# An antibody Fv against a plant very-long-chain (3R)-3-hydroxyacyl-CoA dehydratase

The binder covers a surface formed by two stretches of the target, each part helix and part loop. One presents aromatic side chains and accessible backbone, while the other has acidic residues beside a small hydrophobic patch. The target is a very-long-chain (3R)-3-hydroxyacyl-CoA dehydratase from Pentapetalae, and the sequence shown may be only one domain of it. All structures and binding effects here are computed rather than measured, so they may be mistaken.

Target sequence: MPPPSNLYLFGYNSLQAFGWAIAIFRILSNFISTGSFYGGYASAGDLICLLQSVAFLEVIHGAIGLVPSGVVLPLMQWGGRTHFLLAIVRQIDEVQELPAVFITFLAWSLSEVHCIYCALSRGVVYW

Starting design: VH: EVQLLESGGGLVQPGGSLRLTCATSGFISKYNSLSWVRQAPGKGLEWVSSYSLLSGKIYYADSVKGRFTISRDNSKSTLSLHMNSLRAEDSALYFCAKDGIGPLGPTGFDSWGQGTLVTVSS VL: DIQMTQSPSTLSASVGDRVTITCRASQSIYVYLAWYQQKPGKAPKLLIYTADTLQSGVPSRFSGSGSGTEFTLTISSLQPDDFATYYCQHHFGPRLTFGQGTKVEIK

Computed backbone of the complex, before any changes:
Amino acid sequence: MPPPSNLYLFGYNSLQAFGWAIAIFRILSNFISTGSFYGGYASAGDLICLLQSVAFLEVIHGAIGLVPSGVVLPLMQWGGRTHFLLAIVRQIDEVQELPAVFITFLAWSLSEVHCIYCALSRGVVYW
Amino acid sequence: EVQLLESGGGLVQPGGSLRLTCATSGFISKYNSLSWVRQAPGKGLEWVSSYSLLSGKIYYADSVKGRFTISRDNSKSTLSLHMNSLRAEDSALYFCAKDGIGPLGPTGFDSWGQGTLVTVSS
Amino acid sequence: DIQMTQSPSTLSASVGDRVTITCRASQSIYVYLAWYQQKPGKAPKLLIYTADTLQSGVPSRFSGSGSGTEFTLTISSLQPDDFATYYCQHHFGPRLTFGQGTKVEIK
């Protein structure tokens, strides 16, 4: 029987993967319907802000030893992405719908889904 | 195609108010912005205000902020510019304009109305 | 706000001449620049957007180039219909600015 911490991590990672998958769907649906990078933030920006903010829990997971990630690298990654997202993209209208933001959102969403899928698959195999 | 028709221009005293209306017809995407651009007699173009259909955000030039209000009535396909506290320097031909959408985002104004003349004179 | 400066303010040219108009932005607008043609008593007509993309229905003698802060509009062989005033305008961000205009006159 897996320990309660493994069930917690499975639940957390599954919810994060689901959220990032929704972000991918919104971003790609917007692009397919318009032929434009414009509207990527409007379609998924609030969701990505939420997912990224909640991802601070991953820093906490490393800090308390729940996962073997340590603290420094997860904190730097979370801080850098959150600063970019909340302080720059969310606040500055000139930047918000640029193609670079669209590409970043797509890259982050794909990366998160892939990395979480790998983590969940590893847990399932050993259980 | 897309057609824009301005109305509501006229002669008004300094400090007065005036409401311009832009009737829109044809296909306008939710990704477009609708704008007011003005041109004083013998002068260049000056952007006045924009309404983003995607976000609902409204932007004003500093010269008109606090005095002009832009609004949209989706049911009547109209864009309005309510102008208060009018000054002599607001005298101009006022155009309604629509941007285009390209792969990299908004383009320049690809559709323009004929303009409605506003004269502020005592 | 981003200031747009055009040069020259007035240009005299003959039919067949190659005409170049320059537009400078006070800060980088990347490629988000449009060019317009306006004849007296008429609304402006979009010629070029995104620095170098020709609007549908615009003759191929018009071309644009540039990025960052410096942009050019070129008319390869001036025609009688091309005597007009030309404006640049940035469309980087929600607050827009036009250049002061360049009048192209018959020499």
């Amino acid at each position: 029987m897996p320990p309660p911490s493994n069930l917690y991590l499975f639940g957390y990672n599954s919810l994060q993967a689901f959220g990032w998958a929704i972000a991918i769907f919104r971003i790609l649906s917007n692009f397919i319907s318009t032929g434009s990078f414009y509207g990527g933030y409007a379609s998924a920006g609030d969701l990505i802000c939420l997912l990224q903010s909640v991802a601070f829990l991953e820093v906490i997971h490393g800090a308390i030893g729940l996962v073997p990630s340590g603290v420094v690298l997860p904190l730097m990654q979370w801080g850098g992405r959150t600063h970019f997202l909340l302080a720059i993209v969310r606040q500055i209208d000139e930047v918000q719908e640029l193609p670079a933001v669209f590409i970043t959102f797509l890259a982050w969403s794909l990366s998160e889904v892939h990395c979480i899928y790998c983590a969940l698959s590893r847990g399932v195999v050993y259980w | 195609e897309v057609q824009l028709l301005e109305s509501g221009g006229g002669l008004v005293q300094p400090g007065g108010s005036l409401r311009l209306t832009c009737a829109t017809s044809g296909f306008i995407s939710k990704y477009n912005s609708l704008s007011w651009v003005r041109q004083a007699p013998g002068k260049g173009l000056e952007w006045v205000s924009s309404y983003s259909l995607l976000s609902g955000k409204i932007y004003y030039a500093d010269s008109v902020k606090g005095r002009f209000t832009i609004s949209r009535d989706n049911s009547k396909s109209t864009l309005s510019l309510h102008m208060n506290s009018l000054r002599a320097e607001d005298s101009a031909l006022y155009f309604c304009a629509k941007d285009g959408i390209g792969p990299l985002g908004p383009t320049g104004f690809d559709s323009w109305g004929q303009g409605t003349l506003v004269t502020v004179s005592s | 706000d981003i200031q747009m400066t055009q040069s020259p303010s007035t240009l005299s040219a003959s039919v067949g001449d190659r005409v170049t108009i320059t537009c400078r932005a006070s800060q980088s607008i990347y490629v988000y620049l449009a060019w317009y043609q306006q004849k007296p008593g008429k609304a402006p007509k979009l010629l070029i957007y995104t620095a170098d993309t020709l609007q549908s229905g615009v003759p191929s003698r018009f071309s644009g180039s540039g990025s960052g802060t410096e942009f050019t509009l070129t008319i390869s062989s001036l025609q009688p219909d091309d005597f007009a005033t030309y404006y640049c305008q940035h469309h980087f961000g929600p607050r827009l600015t036009f250049g002061q205009g360049t009048k192209v006159e018959i020499k």

The prefixes H: and L: mark the binder's heavy and light chains, and residues without a prefix belong to the target. Numbering is sequential along each chain and follows no antibody scheme.

In the starting model, H:Tyr31 and CDR-H3 cover the first stretch around Ser36, Phe37 and Tyr38. CDR-H2 and CDR-L3 meet the second at Asp93 and Glu94, and light-chain aromatics rest on Leu98. Each variant is made from, and compared with, the reference, meaning the best design so far.

## H:G102W/L:G93Y

This variant replaces two glycines with aromatic residues. H:Gly102 in CDR-H3 hydrogen-bonds to Ser36 through its backbone, and L:Gly93 in CDR-L3 only grazes Glu94.

The pair is predicted to impair binding, and the starting design remains the reference. The model cannot place the variant with confidence, so its contacts are unknown. Glycine permits backbone angles that other residues resist, and either ring could distort its loop, but the two effects cannot be separated.

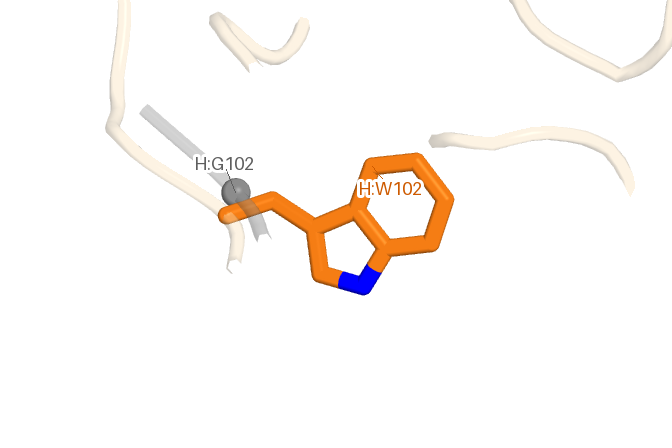
Close-up of H:G102W, with the old side chain in gray and the new one in orange; target residues, blue in these views, are too distant to be drawn here. The close-ups each come from a single predicted structure, whose polar contacts are dashed; a bond that most other predictions lack is treated as absent in the text.

## H:G105N

H:Gly105 sits just before a proline in CDR-H3 and brushes Ser36 and Tyr38. The change gives it a small polar amide.

The result is a predicted loss, with no reliable pose to inspect. Asparagine often stands in for glycine in turns, so there may be too little room here for a side chain.

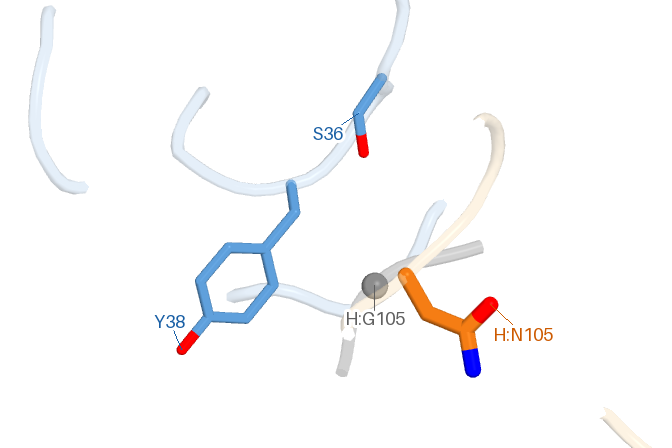
H:G105N beside target Ser36 and Tyr38.

## H:K57E

In CDR-H2, H:Lys57 forms a salt bridge with Asp93 on a target helix. Glutamate reverses its charge.

This variant is predicted to bind more weakly. Its placement is uncertain, but the chemistry suggests a cause: an attractive pair gives way to two carboxylates that would repel each other.

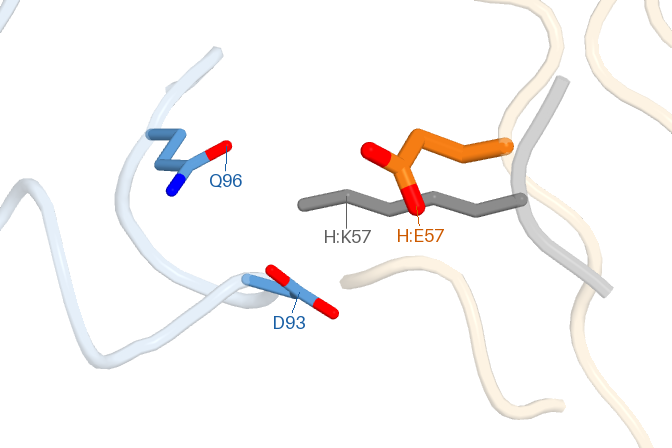
H:K57E with target Asp93 and Gln96.

## L:G93K

Here L:Gly93, which has only marginal contact with Glu94, becomes a positively charged lysine.

The change is predicted to impair binding, and no dependable model of the complex emerges. A nearby acid is evidently no guarantee of a useful salt bridge. CDR-L3 may depend on the flexibility or small size of glycine at this position.

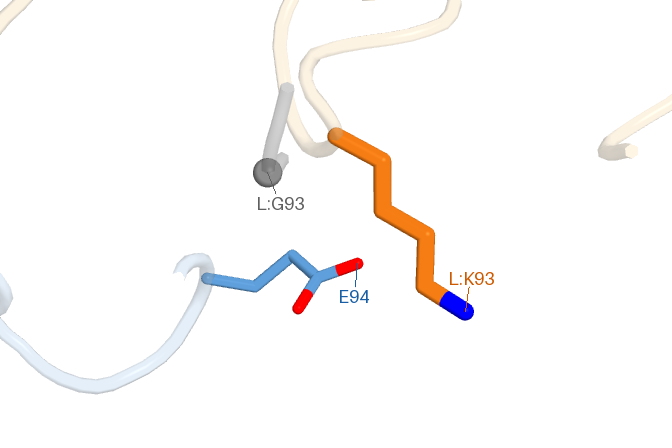
L:G93K next to target Glu94.

## H:K57S

H:Lys57, the salt-bridge partner of Asp93, is shortened to a neutral serine.

A predicted loss follows, again without a trustworthy pose. Serine brings no repelling charge, so this result and the glutamate one together suggest that the long, positive side chain is useful in itself.

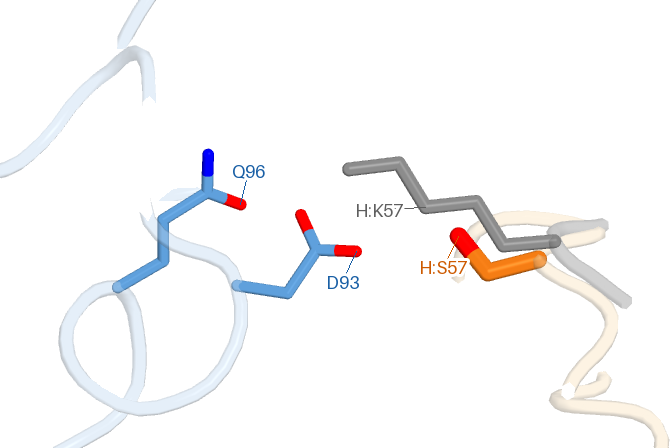
H:K57S with target Asp93 and Gln96.

## H:L54I

H:Leu54 in CDR-H2 packs against Tyr38 and Ala42. Isoleucine keeps its size and hydrophobicity but moves the branch closer to the backbone.

The isoleucine variant is predicted to bind more weakly, and its binding mode is unresolved. Since the two residues are isomers, shape is the likely issue, either in the fit against the target or in the conformation of the loop.

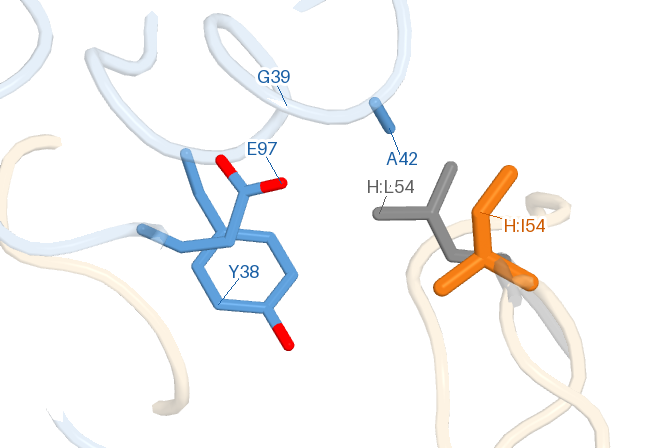
H:L54I among target Tyr38, Gly39, Ala42 and Glu97.

## L:P94A

The ring of L:Pro94 in CDR-L3 lies against Asp93 and Glu94. Alanine reduces it to a methyl group and frees the backbone.

This is a predicted loss. No pose is firm enough to show why, though alanine plausibly gives up contact surface and offers nothing in exchange.

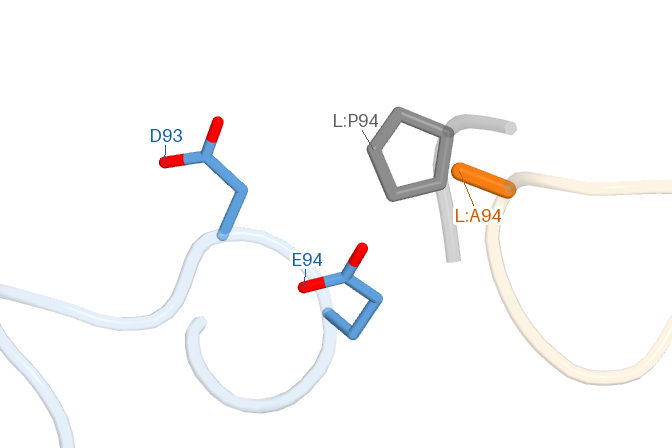
L:P94A facing target Asp93 and Glu94.

## H:G105M

H:Gly105, lightly in touch with Ser36 and Tyr38, now takes a long, flexible, hydrophobic methionine.

Methionine is predicted to impair binding and leaves the pose in doubt. With a polar and a nonpolar replacement both faring worse, the constraint is probably one of space or backbone geometry.

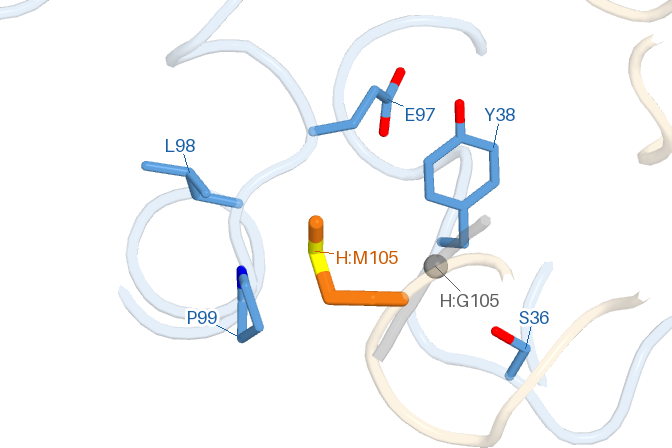
H:G105M with target Ser36, Tyr38, Glu97, Leu98 and Pro99.

## H:P103L/H:G105D

Both changes lie in CDR-H3. H:Pro103 uses its backbone to hydrogen-bond with Ser36 and with the backbone of Phe37, while H:Gly105 skims Ser36 and Tyr38.

The double variant is predicted to bind more weakly and cannot be positioned reliably. Replacing H:Gly105 could be enough to explain this, given the earlier single changes, so the result says little about leucine at H:103.

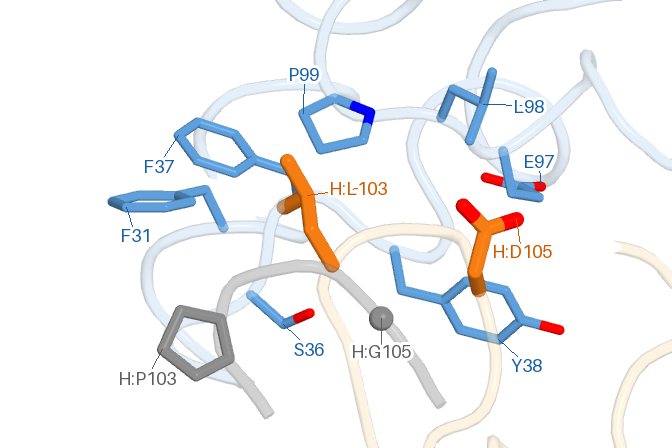
H:P103L/H:G105D laid onto the reference pose, with target Phe31, Ser36, Phe37, Tyr38, Glu97, Leu98 and Pro99.

## L:P94Y

L:Pro94, which rests on Asp93 and Glu94, is exchanged for tyrosine, a large ring with a hydroxyl at its tip.

The change brings a predicted gain, and this variant becomes the reference. L:Tyr94 still packs against Asp93 and now hydrogen-bonds to Tyr38, linking the two stretches of the target. That reach, which alanine lacks, probably explains the benefit.

Some packing disappears in exchange. Position L:94 no longer rests on Glu94, H:Leu104 leaves Pro99, and both L:Tyr32 and L:Phe92 leave Leu98. Those contacts appear to matter less than what tyrosine adds.

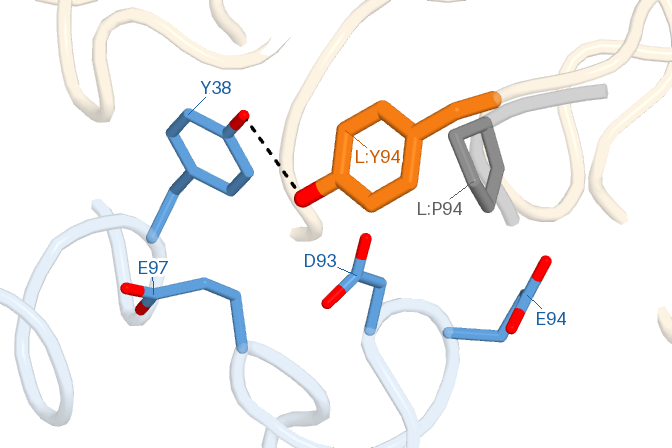
L:P94Y with target Tyr38, Asp93, Glu94 and Glu97.

## H:L54I/L:Y94L

H:Leu54, packed against Tyr38 and Ala42, again becomes isoleucine. At the same time leucine replaces L:Tyr94, which hydrogen-bonds to Tyr38 and lies on Asp93.

The outcome is a large predicted loss, and the reference keeps both its residues. No credible pose is available. Leucine cannot make the tyrosine's side-chain hydrogen bond, but H:L54I was already unfavorable alone, so the share of each is unknown.

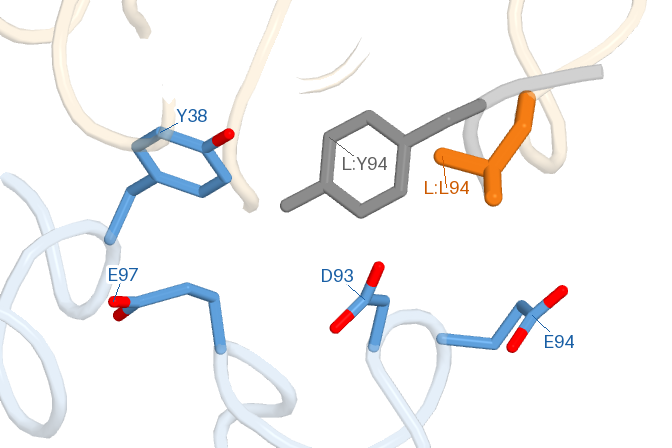
L:Y94L with target Tyr38, Asp93, Glu94 and Glu97.

## H:P103M

H:Pro103 holds Ser36 and Phe37 through backbone hydrogen bonds. This variant puts methionine there and leaves the neighboring glycines intact.

It is predicted to bind more tightly and takes over as the reference, carrying L:P94Y with it. H:Met103 keeps both hydrogen bonds and also packs against Phe37. A flexible, sulfur-containing side chain suits an aromatic ring, and this added contact is the likely source of the gain. The proline itself seems dispensable, which further points to H:G105D in the earlier pair, although leucine was never tested alone.

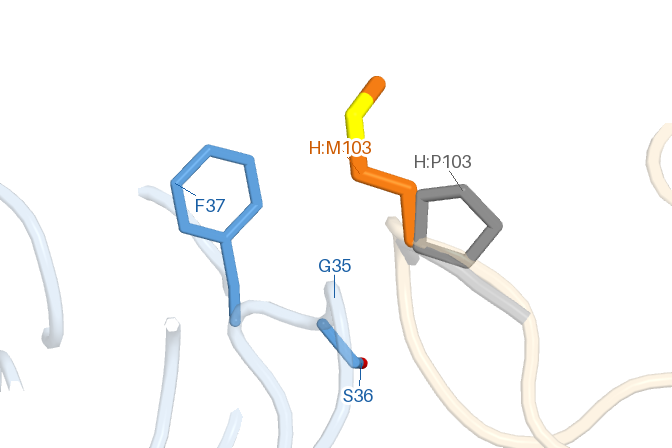
H:P103M against target Gly35, Ser36 and Phe37.

## H:Y59I

H:Tyr59 in CDR-H2 hydrogen-bonds to Asp93, the same acid that H:Lys57 engages. Isoleucine is shorter and entirely nonpolar.

This variant is predicted to bind much more weakly, so the tyrosine stays. The model settles on no clear arrangement. Asp93 presumably loses a hydrogen-bond donor, and the missing ring may also have supported neighboring binder residues.

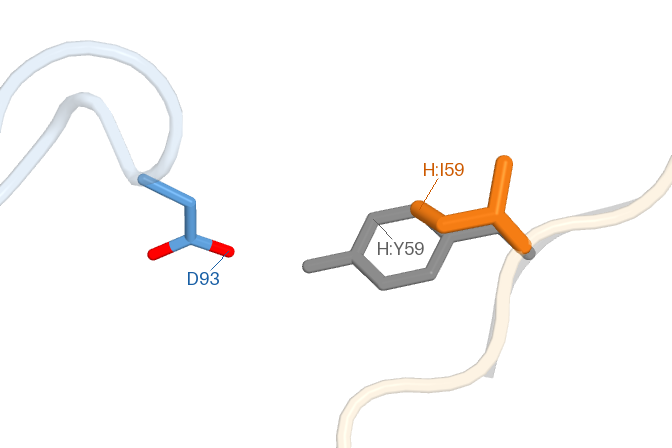
H:Y59I near target Asp93.

## H:S55K/H:I58T

Neither H:Ser55 nor H:Ile58, both in CDR-H2, has a lasting contact with the target. The first gains length and a positive charge, and the second becomes smaller and polar.

Together they are predicted to improve binding, and both enter the reference. H:Lys55 hydrogen-bonds to Gln96, packs against Glu97 and forms a salt bridge with it, while H:Thr58 stays out of contact. Elsewhere, H:Leu54 picks up Glu97 and L:Tyr94 now touches Glu94. The contacts make lysine the likelier contributor, but neither change was tried alone and threonine could act through the loop's shape.

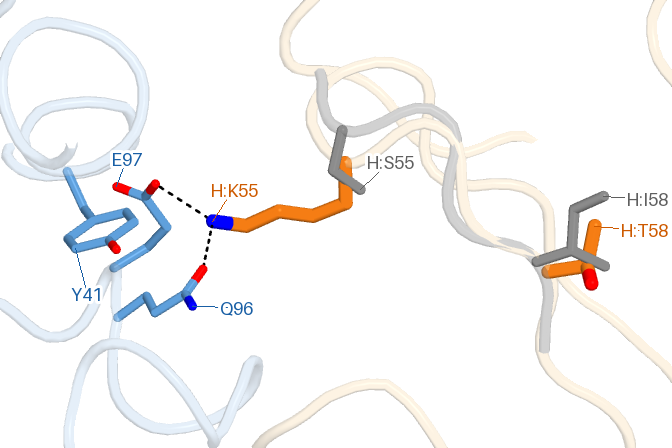
H:S55K/H:I58T with target Tyr41, Gln96 and Glu97.

## The resulting design

The best design overall carries H:S55K/H:I58T/H:P103M/L:P94Y. It is predicted to bind much more tightly than the starting design, and its modelled interface is moderately confident.

Final design: VH: EVQLLESGGGLVQPGGSLRLTCATSGFISKYNSLSWVRQAPGKGLEWVSSYSLLKGKTYYADSVKGRFTISRDNSKSTLSLHMNSLRAEDSALYFCAKDGIGMLGPTGFDSWGQGTLVTVSS VL: DIQMTQSPSTLSASVGDRVTITCRASQSIYVYLAWYQQKPGKAPKLLIYTADTLQSGVPSRFSGSGSGTEFTLTISSLQPDDFATYYCQHHFGYRLTFGQGTKVEIK

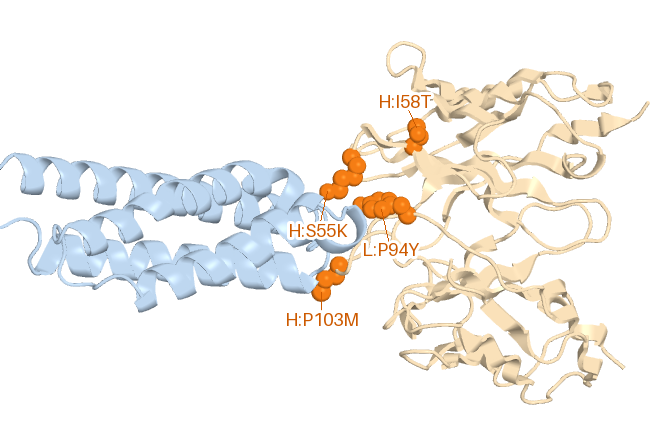
The whole final complex, with the target in pale blue, the binder in pale orange and side chains that differ from the start as orange spheres.

## What the predictions favor at this site

On the aromatic stretch, the predictions favor backbone hydrogen bonds backed by hydrophobic packing. H:Gly102 and H:Met103 hold the Ser36–Phe37 loop, with the methionine and H:Leu104 covering Phe37. H:Leu104 also meets Pro99 again in the final model. Tyr38 is a hub, packed by H:Tyr31, H:Leu54, H:Ile101 and H:Pro106 and hydrogen-bonded by L:Tyr94. H:Tyr31 also bonds to Asn30, although it, H:Ile101, H:Leu104 and H:Pro106 were never varied.

On the acidic stretch, they favor positive charges and hydrogen-bond donors with long reach. Asp93 pairs with H:Lys57 and H:Tyr59, and Gln96 and Glu97 with H:Lys55. Tyrosine at L:94 spans the two stretches, whereas packing on Leu98 appears expendable.

The predictions disfavor an acidic or short side chain at H:57, isoleucine at H:54 or H:59, and alanine at L:94. Glycine is best kept at H:105 and L:93, even with a target acid close to the latter, and probably at H:102, which was changed only as part of a pair.